# Varying an antibody against a Facklamia DUF1836 protein

The target is a DUF1836 domain-containing protein from Facklamia: MDRMERIRHFSCPLWEAIPDQGLFNQEVVTHIQSVLEPIRIEEPIITSTMIQNYSKWHLIPRLTGRKYRRDQLAVLLILSIYKQVLRMDQVKQGMNLQLNKMAIQSAYNIFARSLNSAIQDCFKQVGNPAGLSIEGMAFSKDTEGVELVSRAYAFKLLATLIINSGGYQELGENHD

The starting antibody Fv, with heavy (HC) and light (LC) chains each numbered sequentially: VH: QVQLQESGPGLVKPSQTLSLTCSFSGFPLKNPFMFLGWIRQPSGKGLEWLAYIDYEDHTYYNPSLKSRLTISKDTSKNQVSLKITSVTAADTAVYFCARSIAGEFDYWGQGTLVTVSS VL: DIQMTQSTSSLSASVGDRVTITCRASQRLIGFLAWYQQKPGKAVKLLIDLASHLQSGVPSRFSGSGSGTDYTLTISSLQQEDFATYFCQQDLSDPPTFGQGTKLEIK

The predicted pose of the binder on its target:
């Protein structure tokens, strides 16, 4: 399956599909890279050092021991996407705003559904001979911030792919 | 609507255990980034962080005082408690309860003065 | 431990003055720095988090700036109620640590 088809079929796992058996740091790296690889903008998506820093900076829930469970993996997925379009202080502030209003399971599922929708909407028209057309977007007031960040990511990904391929027409012809 | 209120003994004799309680309200302690903690200030001196506790009872202590500190909470009573063993005159301070979100202390109590004296 | 230094322990100023208070960290903070105001007999007040984000209810004459290891709190036109002690605090890593404080006094 070429990269454009992997992007069109991208699905960020919902809460129940996130591993909860406890993973060591390197297993977390492998898992998150596997999940996010189709929509990767920059290398690396995540590293052992990044995870250690996020823990040290109180950006992920505190570990019991050396293993990472669903709570930490969920936040690491969010951080891996949001840091690509926001400064780290903005990511911290945005996460604090959400988690003061709702439980982490709810915040994560809003993130995952929004990301999936943003990627699908952005890439459904790629390869259209008439070019790209972006219809008006309507968001709930309760989720508009998350939706805007997800769309920023999707647009950054598409723009990056267009530039790296040498133009829009080159992208839609399975060039990767 | 967030409120924190310290309660303490006022006066404690040297070598005894200092016990402090903080009553909190106006927020649920279910956020994994939220900590309740204690900070003290000796007269005319700077602020010294003592301890945090999180929603799952993980405890964090100032390394210089760790052997003498115990923090605990009772979520059913909305209370956080701190004990300091073997107190000396150096433990005379105003003690603040504070809420931390991801490392900053956004709400503080009024503080309670504890004097260690014979 | 990250050491926080406020090299000025006391500063005299008059109402209307522009005042700058500085804070230096022993290592880079990536903007994870807060400023607090303390008045005698009152709860400590968070003024600024994330180096520059003004808390709700804090007058716009307060501002924060800086990056790396060097951070500043500025009061653009000092008011009578601003005479207090000001602390910086790093929230990058445990243990959270504070500057020694800068006491702002009437000249």

Every structure and outcome here reflects how a prediction model sees the interface, and none comes from a lab measurement.

## Round 1: HC Pro32

Q: HC Pro32 rests against Pro61 in a target loop. What happens on changing proline 32 to tryptophan?

A: Predicted affinity decreases, and the starting design remains the template, the best design so far on which each round builds. The variant cannot be placed confidently on the target, so there are no contacts to explain the drop.

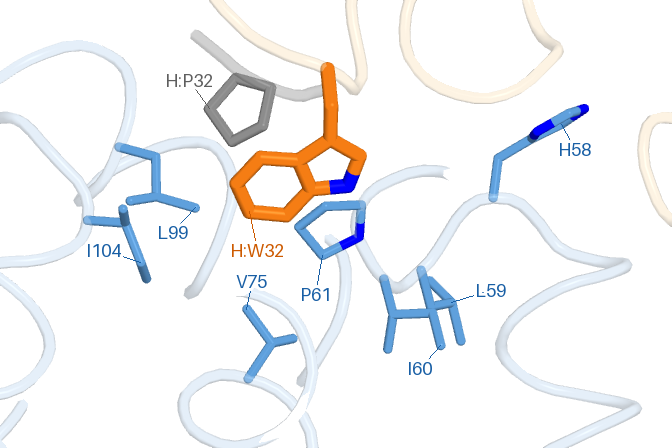
HC proline 32 to tryptophan near target Leu59, Ile60, Pro61 and Leu99, with the old side chain gray, the new one orange and target residues blue. Dashes in these pictures mark polar contacts in a single prediction; only those that persist from model to model count as bonds in the text.

## Round 2: LC Leu92

Q: LC Leu92, in CDR-L3, lies against target Trp57. How does changing leucine 92 to phenylalanine fare?

A: Predicted affinity is lower, so leucine stays. No reliable pose emerges, leaving only the guess that a rigid ring fits beside the target's tryptophan less easily than leucine does.

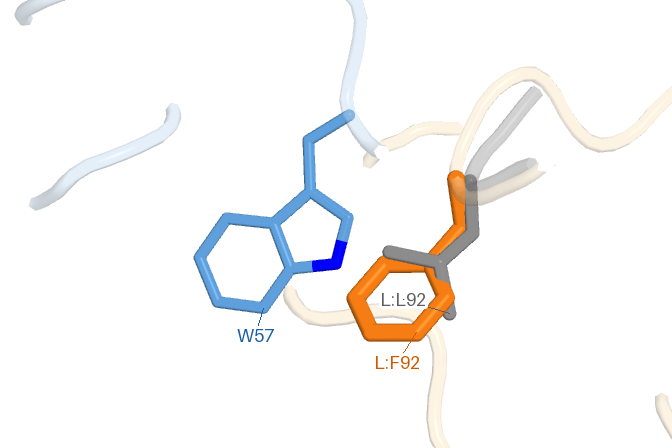
LC leucine 92 to phenylalanine, beside target Trp57.

## Round 3: HC Pro32 and LC Asp91

Q: HC Pro32 touches target Pro61, and LC Asp91 forms a salt bridge with target Lys92. What if HC proline 32 to tryptophan is paired with LC aspartate 91 to alanine?

A: Predicted affinity increases, and both changes enter the template. HC Trp32 spreads across target Leu59, Ile60, Pro61 and Leu99, a hydrophobic patch suited to a broad ring, while HC Phe33 lets go of target residues 58 to 60. LC Ala91 hardly reaches target Lys92. In CDR-H2, HC Tyr52 gains a hydrogen bond to target His58, HC Tyr60 packs against that same histidine, and HC His58 meets target Arg62.

Since the tryptophan alone lowers predicted affinity, the alanine makes the difference in this pairing, although it is never tested by itself. Perhaps burying the aspartate costs more than its salt bridge repays.

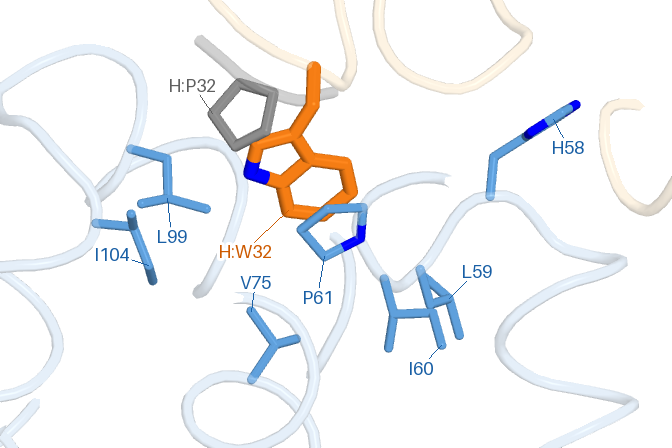
HC proline 32 to tryptophan, with target Leu59, Ile60, Pro61 and Leu99 among the residues drawn.

## Round 4: HC Thr59 and LC Leu50

Q: HC Thr59 only grazes target Arg62, while LC Leu50 leans on target Lys92. What comes of changing HC threonine 59 to arginine and LC leucine 50 to phenylalanine?

A: Predicted affinity decreases sharply, and neither change is kept. With no trustworthy pose, the cause is unclear. The arginine might repel target Arg62, or the ring might crowd the helix carrying target Lys92, but this round cannot separate the two.

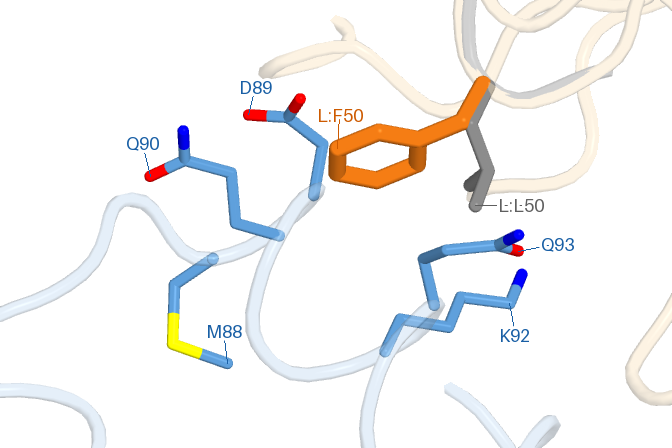
LC leucine 50 to phenylalanine, with the variant laid onto the template's pose near target Asp89, Lys92 and Gln93.

## Round 5: HC Phe33

Q: HC Phe33 now packs against target Leu99. What does changing phenylalanine 33 to leucine do?

A: Predicted affinity is much higher, and this variant becomes the template. HC Leu33 settles against target Asn96. Next door, HC Trp32 gains a hydrogen bond to the backbone of target Leu59 and reaches target Ile104. The likely reason is that adjacent aromatic rings compete for space, and a smaller neighbor lets the tryptophan seat more fully.

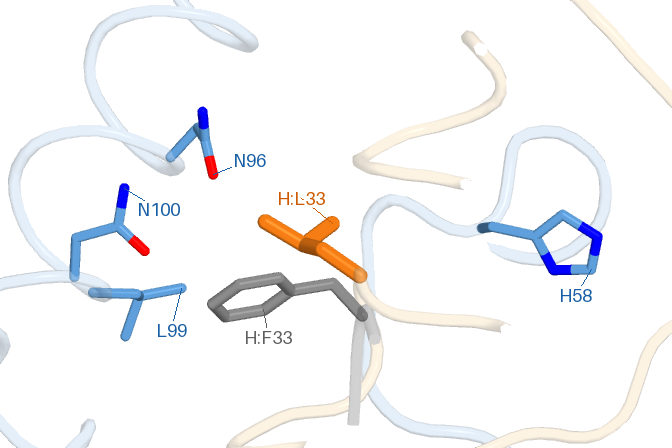
HC phenylalanine 33 to leucine, with target His58, Asn96, Leu99 and Asn100.

## Round 6: HC Asn31 and HC Leu33

Q: HC Asn31 just brushes target Leu99, and HC Leu33 sits on target Asn96. How does the design respond to asparagine 31 to isoleucine together with leucine 33 to tyrosine?

A: There is a large decrease in predicted affinity, so the template stands. HC Ile31 still makes little contact. HC Tyr33 packs against target Asn96 and Leu99 and hydrogen bonds to the target backbone at Asn96 and Asn100. However, HC Trp32 loses its bond to target Leu59 and its contact with Val75, and HC Lys30 loses its bond to the backbone of target Asn100.

A ring at HC position 33 seems again to disturb the tryptophan, though the isoleucine may share the blame. A residue can gain contacts while the interface as a whole suffers.

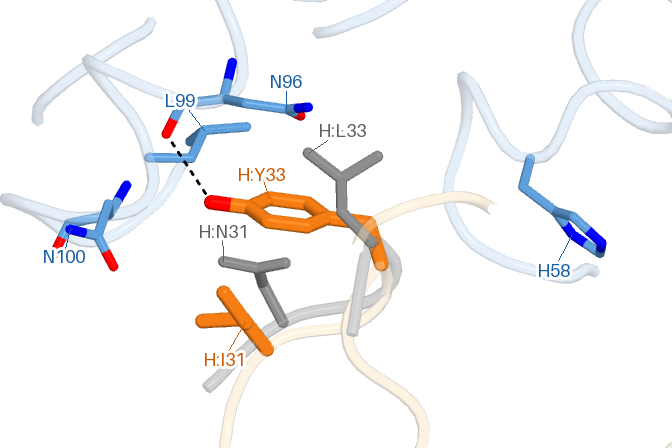
HC leucine 33 to tyrosine and asparagine 31 to isoleucine, near target His58, Asn96, Leu99 and Asn100.

## Round 7: LC Phe32

Q: LC Phe32 covers Met88, Asp89 and Lys92 on a target helix. What is the effect of changing phenylalanine 32 to tyrosine?

A: Predicted affinity is lower, and phenylalanine is retained. The binder shifts, leaving LC Tyr32 against target Trp57. CDR-H1 picks up some new contacts, but HC Tyr60 comes away from target His58 and Arg62. The added hydroxyl probably cannot be accommodated where the plain ring sits.

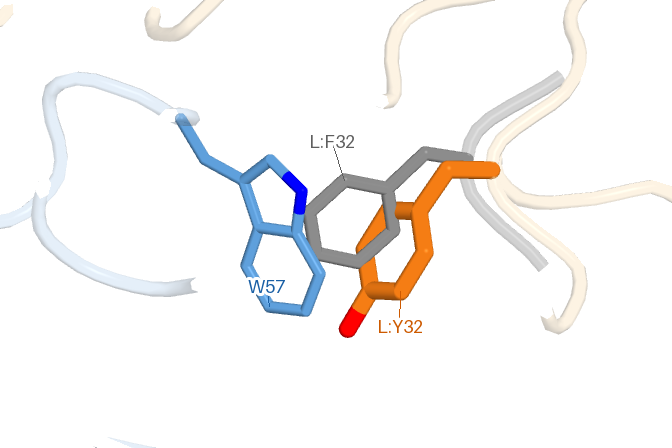
LC phenylalanine 32 to tyrosine beside target Trp57, with the old binder laid onto the new pose.

## Round 8: HC Trp32

Q: HC Trp32 touches target Leu59, Ile60, Pro61, Val75, Leu99 and Ile104, and hydrogen bonds to the Leu59 backbone. What follows from changing tryptophan 32 to tyrosine?

A: Predicted affinity decreases, so tryptophan stays. Tyrosine preserves the backbone bond and most of the packing but misses target Ile104. Elsewhere, HC Tyr60 loses a hydrogen bond to target Arg62. A single ring appears to fill this hydrophobic site less completely.

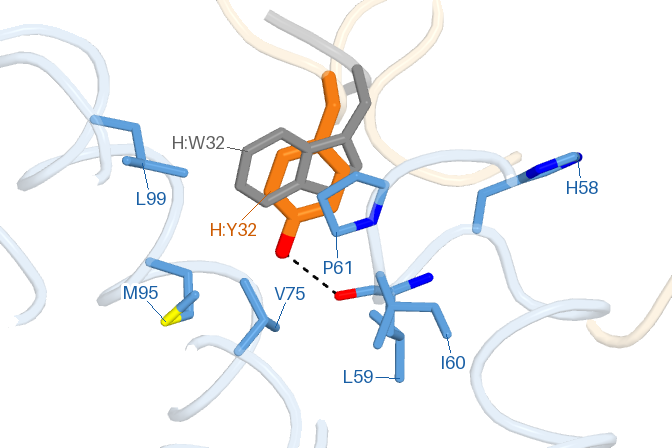
HC tryptophan 32 to tyrosine, among target residues including Leu59, Ile60, Pro61, Val75 and Leu99.

## Round 9: LC Gly31

Q: LC Gly31, in CDR-L1, makes only glancing contact with target Asp89. How does changing glycine 31 to asparagine turn out?

A: Predicted affinity is higher, and the change joins the template. LC Asn31 packs against target Asp89, and LC Leu50 gains contact with target Lys92, although the LC Ala91 backbone loses its hydrogen bond to that lysine. A small polar side chain plausibly fills space that glycine leaves empty while suiting a charged neighbor.

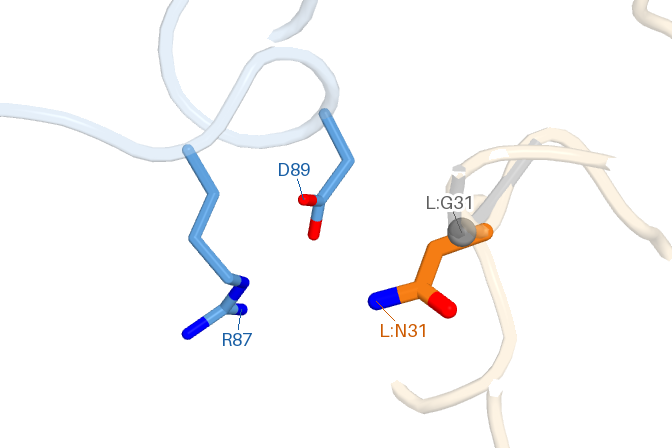
LC glycine 31 to asparagine, with target Arg87 and Asp89.

## Round 10: HC Tyr52

Q: HC Tyr52 hydrogen bonds to target His58. What happens on changing tyrosine 52 to lysine?

A: Predicted affinity is essentially unchanged, and the template keeps tyrosine. Lysine also bonds to target His58, while LC Leu50 slips off target Lys92. This suggests that the aromatic ring is dispensable when another side chain can comfortably supply the bond.

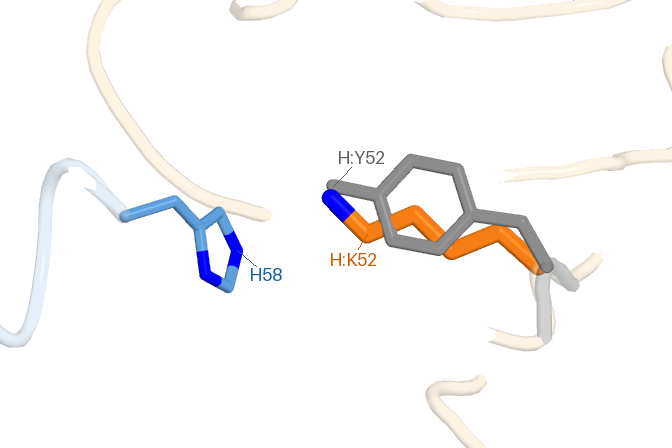
HC tyrosine 52 to lysine, beside target His58.

## Round 11: HC Tyr52 again

Q: Starting from the same bond between HC Tyr52 and target His58, what about tyrosine 52 to arginine?

A: Predicted affinity is far lower, and the change is dropped. Arginine makes the hydrogen bond too, but HC Phe35, HC Tyr60 and LC Asp94 all stop packing against target His58. Since lysine is tolerated, positive charge alone is an unlikely cause. Arginine's broad, flat tip more probably disrupts the cluster around the histidine.

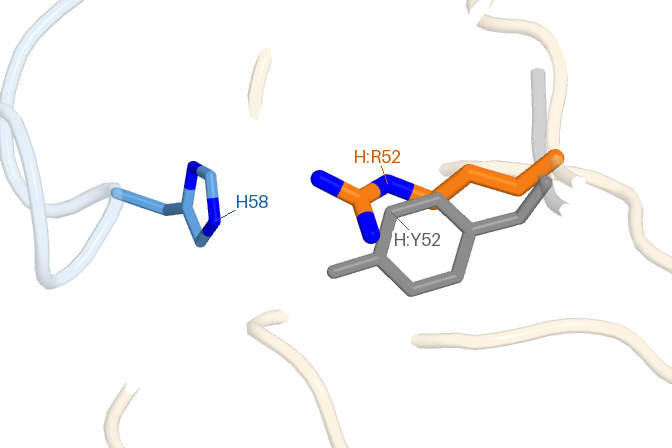
HC tyrosine 52 to arginine, beside target His58.

## Round 12: HC Trp32 and HC Tyr52

Q: HC Trp32 fills the site between target Leu59 and Ile104, and HC Tyr52 bonds to target His58. What results from combining tryptophan 32 to methionine with tyrosine 52 to serine?

A: Predicted affinity decreases steeply, leaving the template as it is. HC Met32 reaches target Pro61, Val75, Leu99 and Ile104 but gives up Leu59 and Ile60, including the backbone bond, for which its side chain has no donor. HC Ser52, probably too short, makes no lasting contact. Either loss, or both, could account for the result.

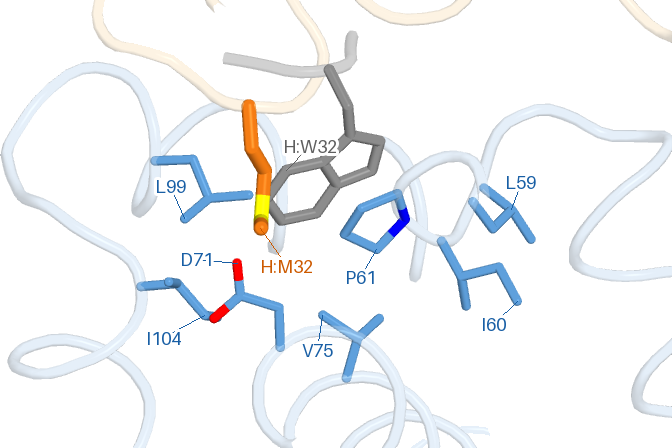
HC tryptophan 32 to methionine, with target residues including Leu59, Pro61, Val75, Leu99 and Ile104.

## Round 13: LC Leu50

Q: LC Leu50, in CDR-L2, now lies across target Asp89, Lys92 and Gln93. What does changing leucine 50 to tyrosine do?

A: Predicted affinity is much lower, so leucine remains. LC Tyr50 contacts target Met88 and Asp89 instead. The HC Ala102 backbone loses its hydrogen bond to target Lys92, and LC Asn31 parts from target Asp89. An aromatic ring is probably too bulky against this helix, a reading that also fits the phenylalanine in round 4.

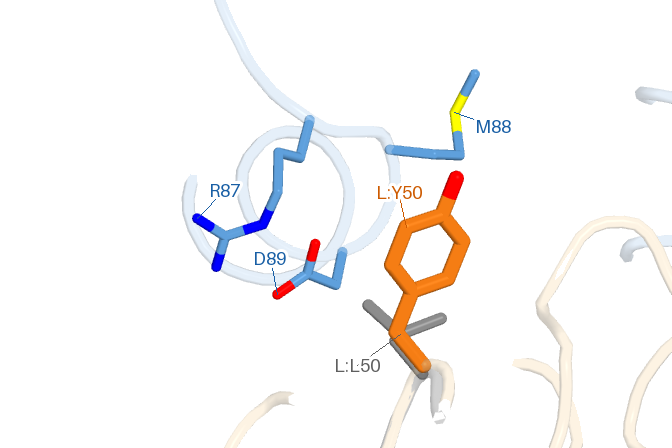
LC leucine 50 to tyrosine near target Arg87, Met88 and Asp89, with the old binder laid onto the new pose.

## Round 14: HC Phe35

Q: HC Phe35 presses against target His58. How does changing phenylalanine 35 to serine fare?

A: Predicted affinity decreases, and the template is retained. Serine has no consistent contact with the target, so the change likely leaves one side of the histidine uncovered.

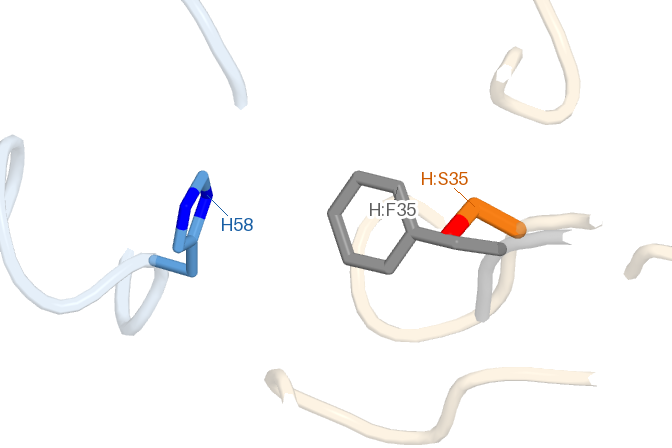
HC phenylalanine 35 to serine, beside target His58.

## The best design

The template from round 9 ranks highest: VH: QVQLQESGPGLVKPSQTLSLTCSFSGFPLKNWLMFLGWIRQPSGKGLEWLAYIDYEDHTYYNPSLKSRLTISKDTSKNQVSLKITSVTAADTAVYFCARSIAGEFDYWGQGTLVTVSS VL: DIQMTQSTSSLSASVGDRVTITCRASQRLINFLAWYQQKPGKAVKLLIDLASHLQSGVPSRFSGSGSGTDYTLTISSLQQEDFATYFCQQALSDPPTFGQGTKLEIK

It carries HC proline 32 to tryptophan, HC phenylalanine 33 to leucine, LC glycine 31 to asparagine and LC aspartate 91 to alanine. Its predicted affinity is far higher than the starting design's, and its interface is modelled with confidence.

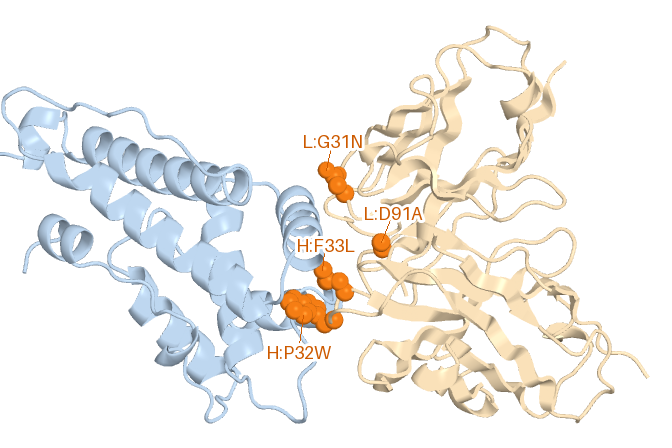
The whole final complex, with the target pale blue, the binder pale orange and side chains that differ from the start as orange spheres.

## What this target wants

The predictions favor tryptophan at HC 32, where it spans the hydrophobic site from target Leu59 to Ile104 and bonds to the loop backbone. Its benefit depends on context: it appears with alanine replacing aspartate at LC 91, and the design does better still with leucine rather than an aromatic ring at HC 33.

Around target His58, they favor close packing, including phenylalanine at HC 35, and a hydrogen bond from tyrosine or lysine at HC 52. Along the target helix from Met88 to Gln93, they favor asparagine at LC 31, phenylalanine at LC 32 and leucine at LC 50. Beside target Trp57, leucine is preferred at LC 92.

The predictions argue against rings at LC 50 and LC 92, an added hydroxyl at LC 32, arginine at HC 52, and shrinking HC Trp32 or HC Phe35. A new side chain is best judged both by its own contacts and by those it lets its neighbors keep.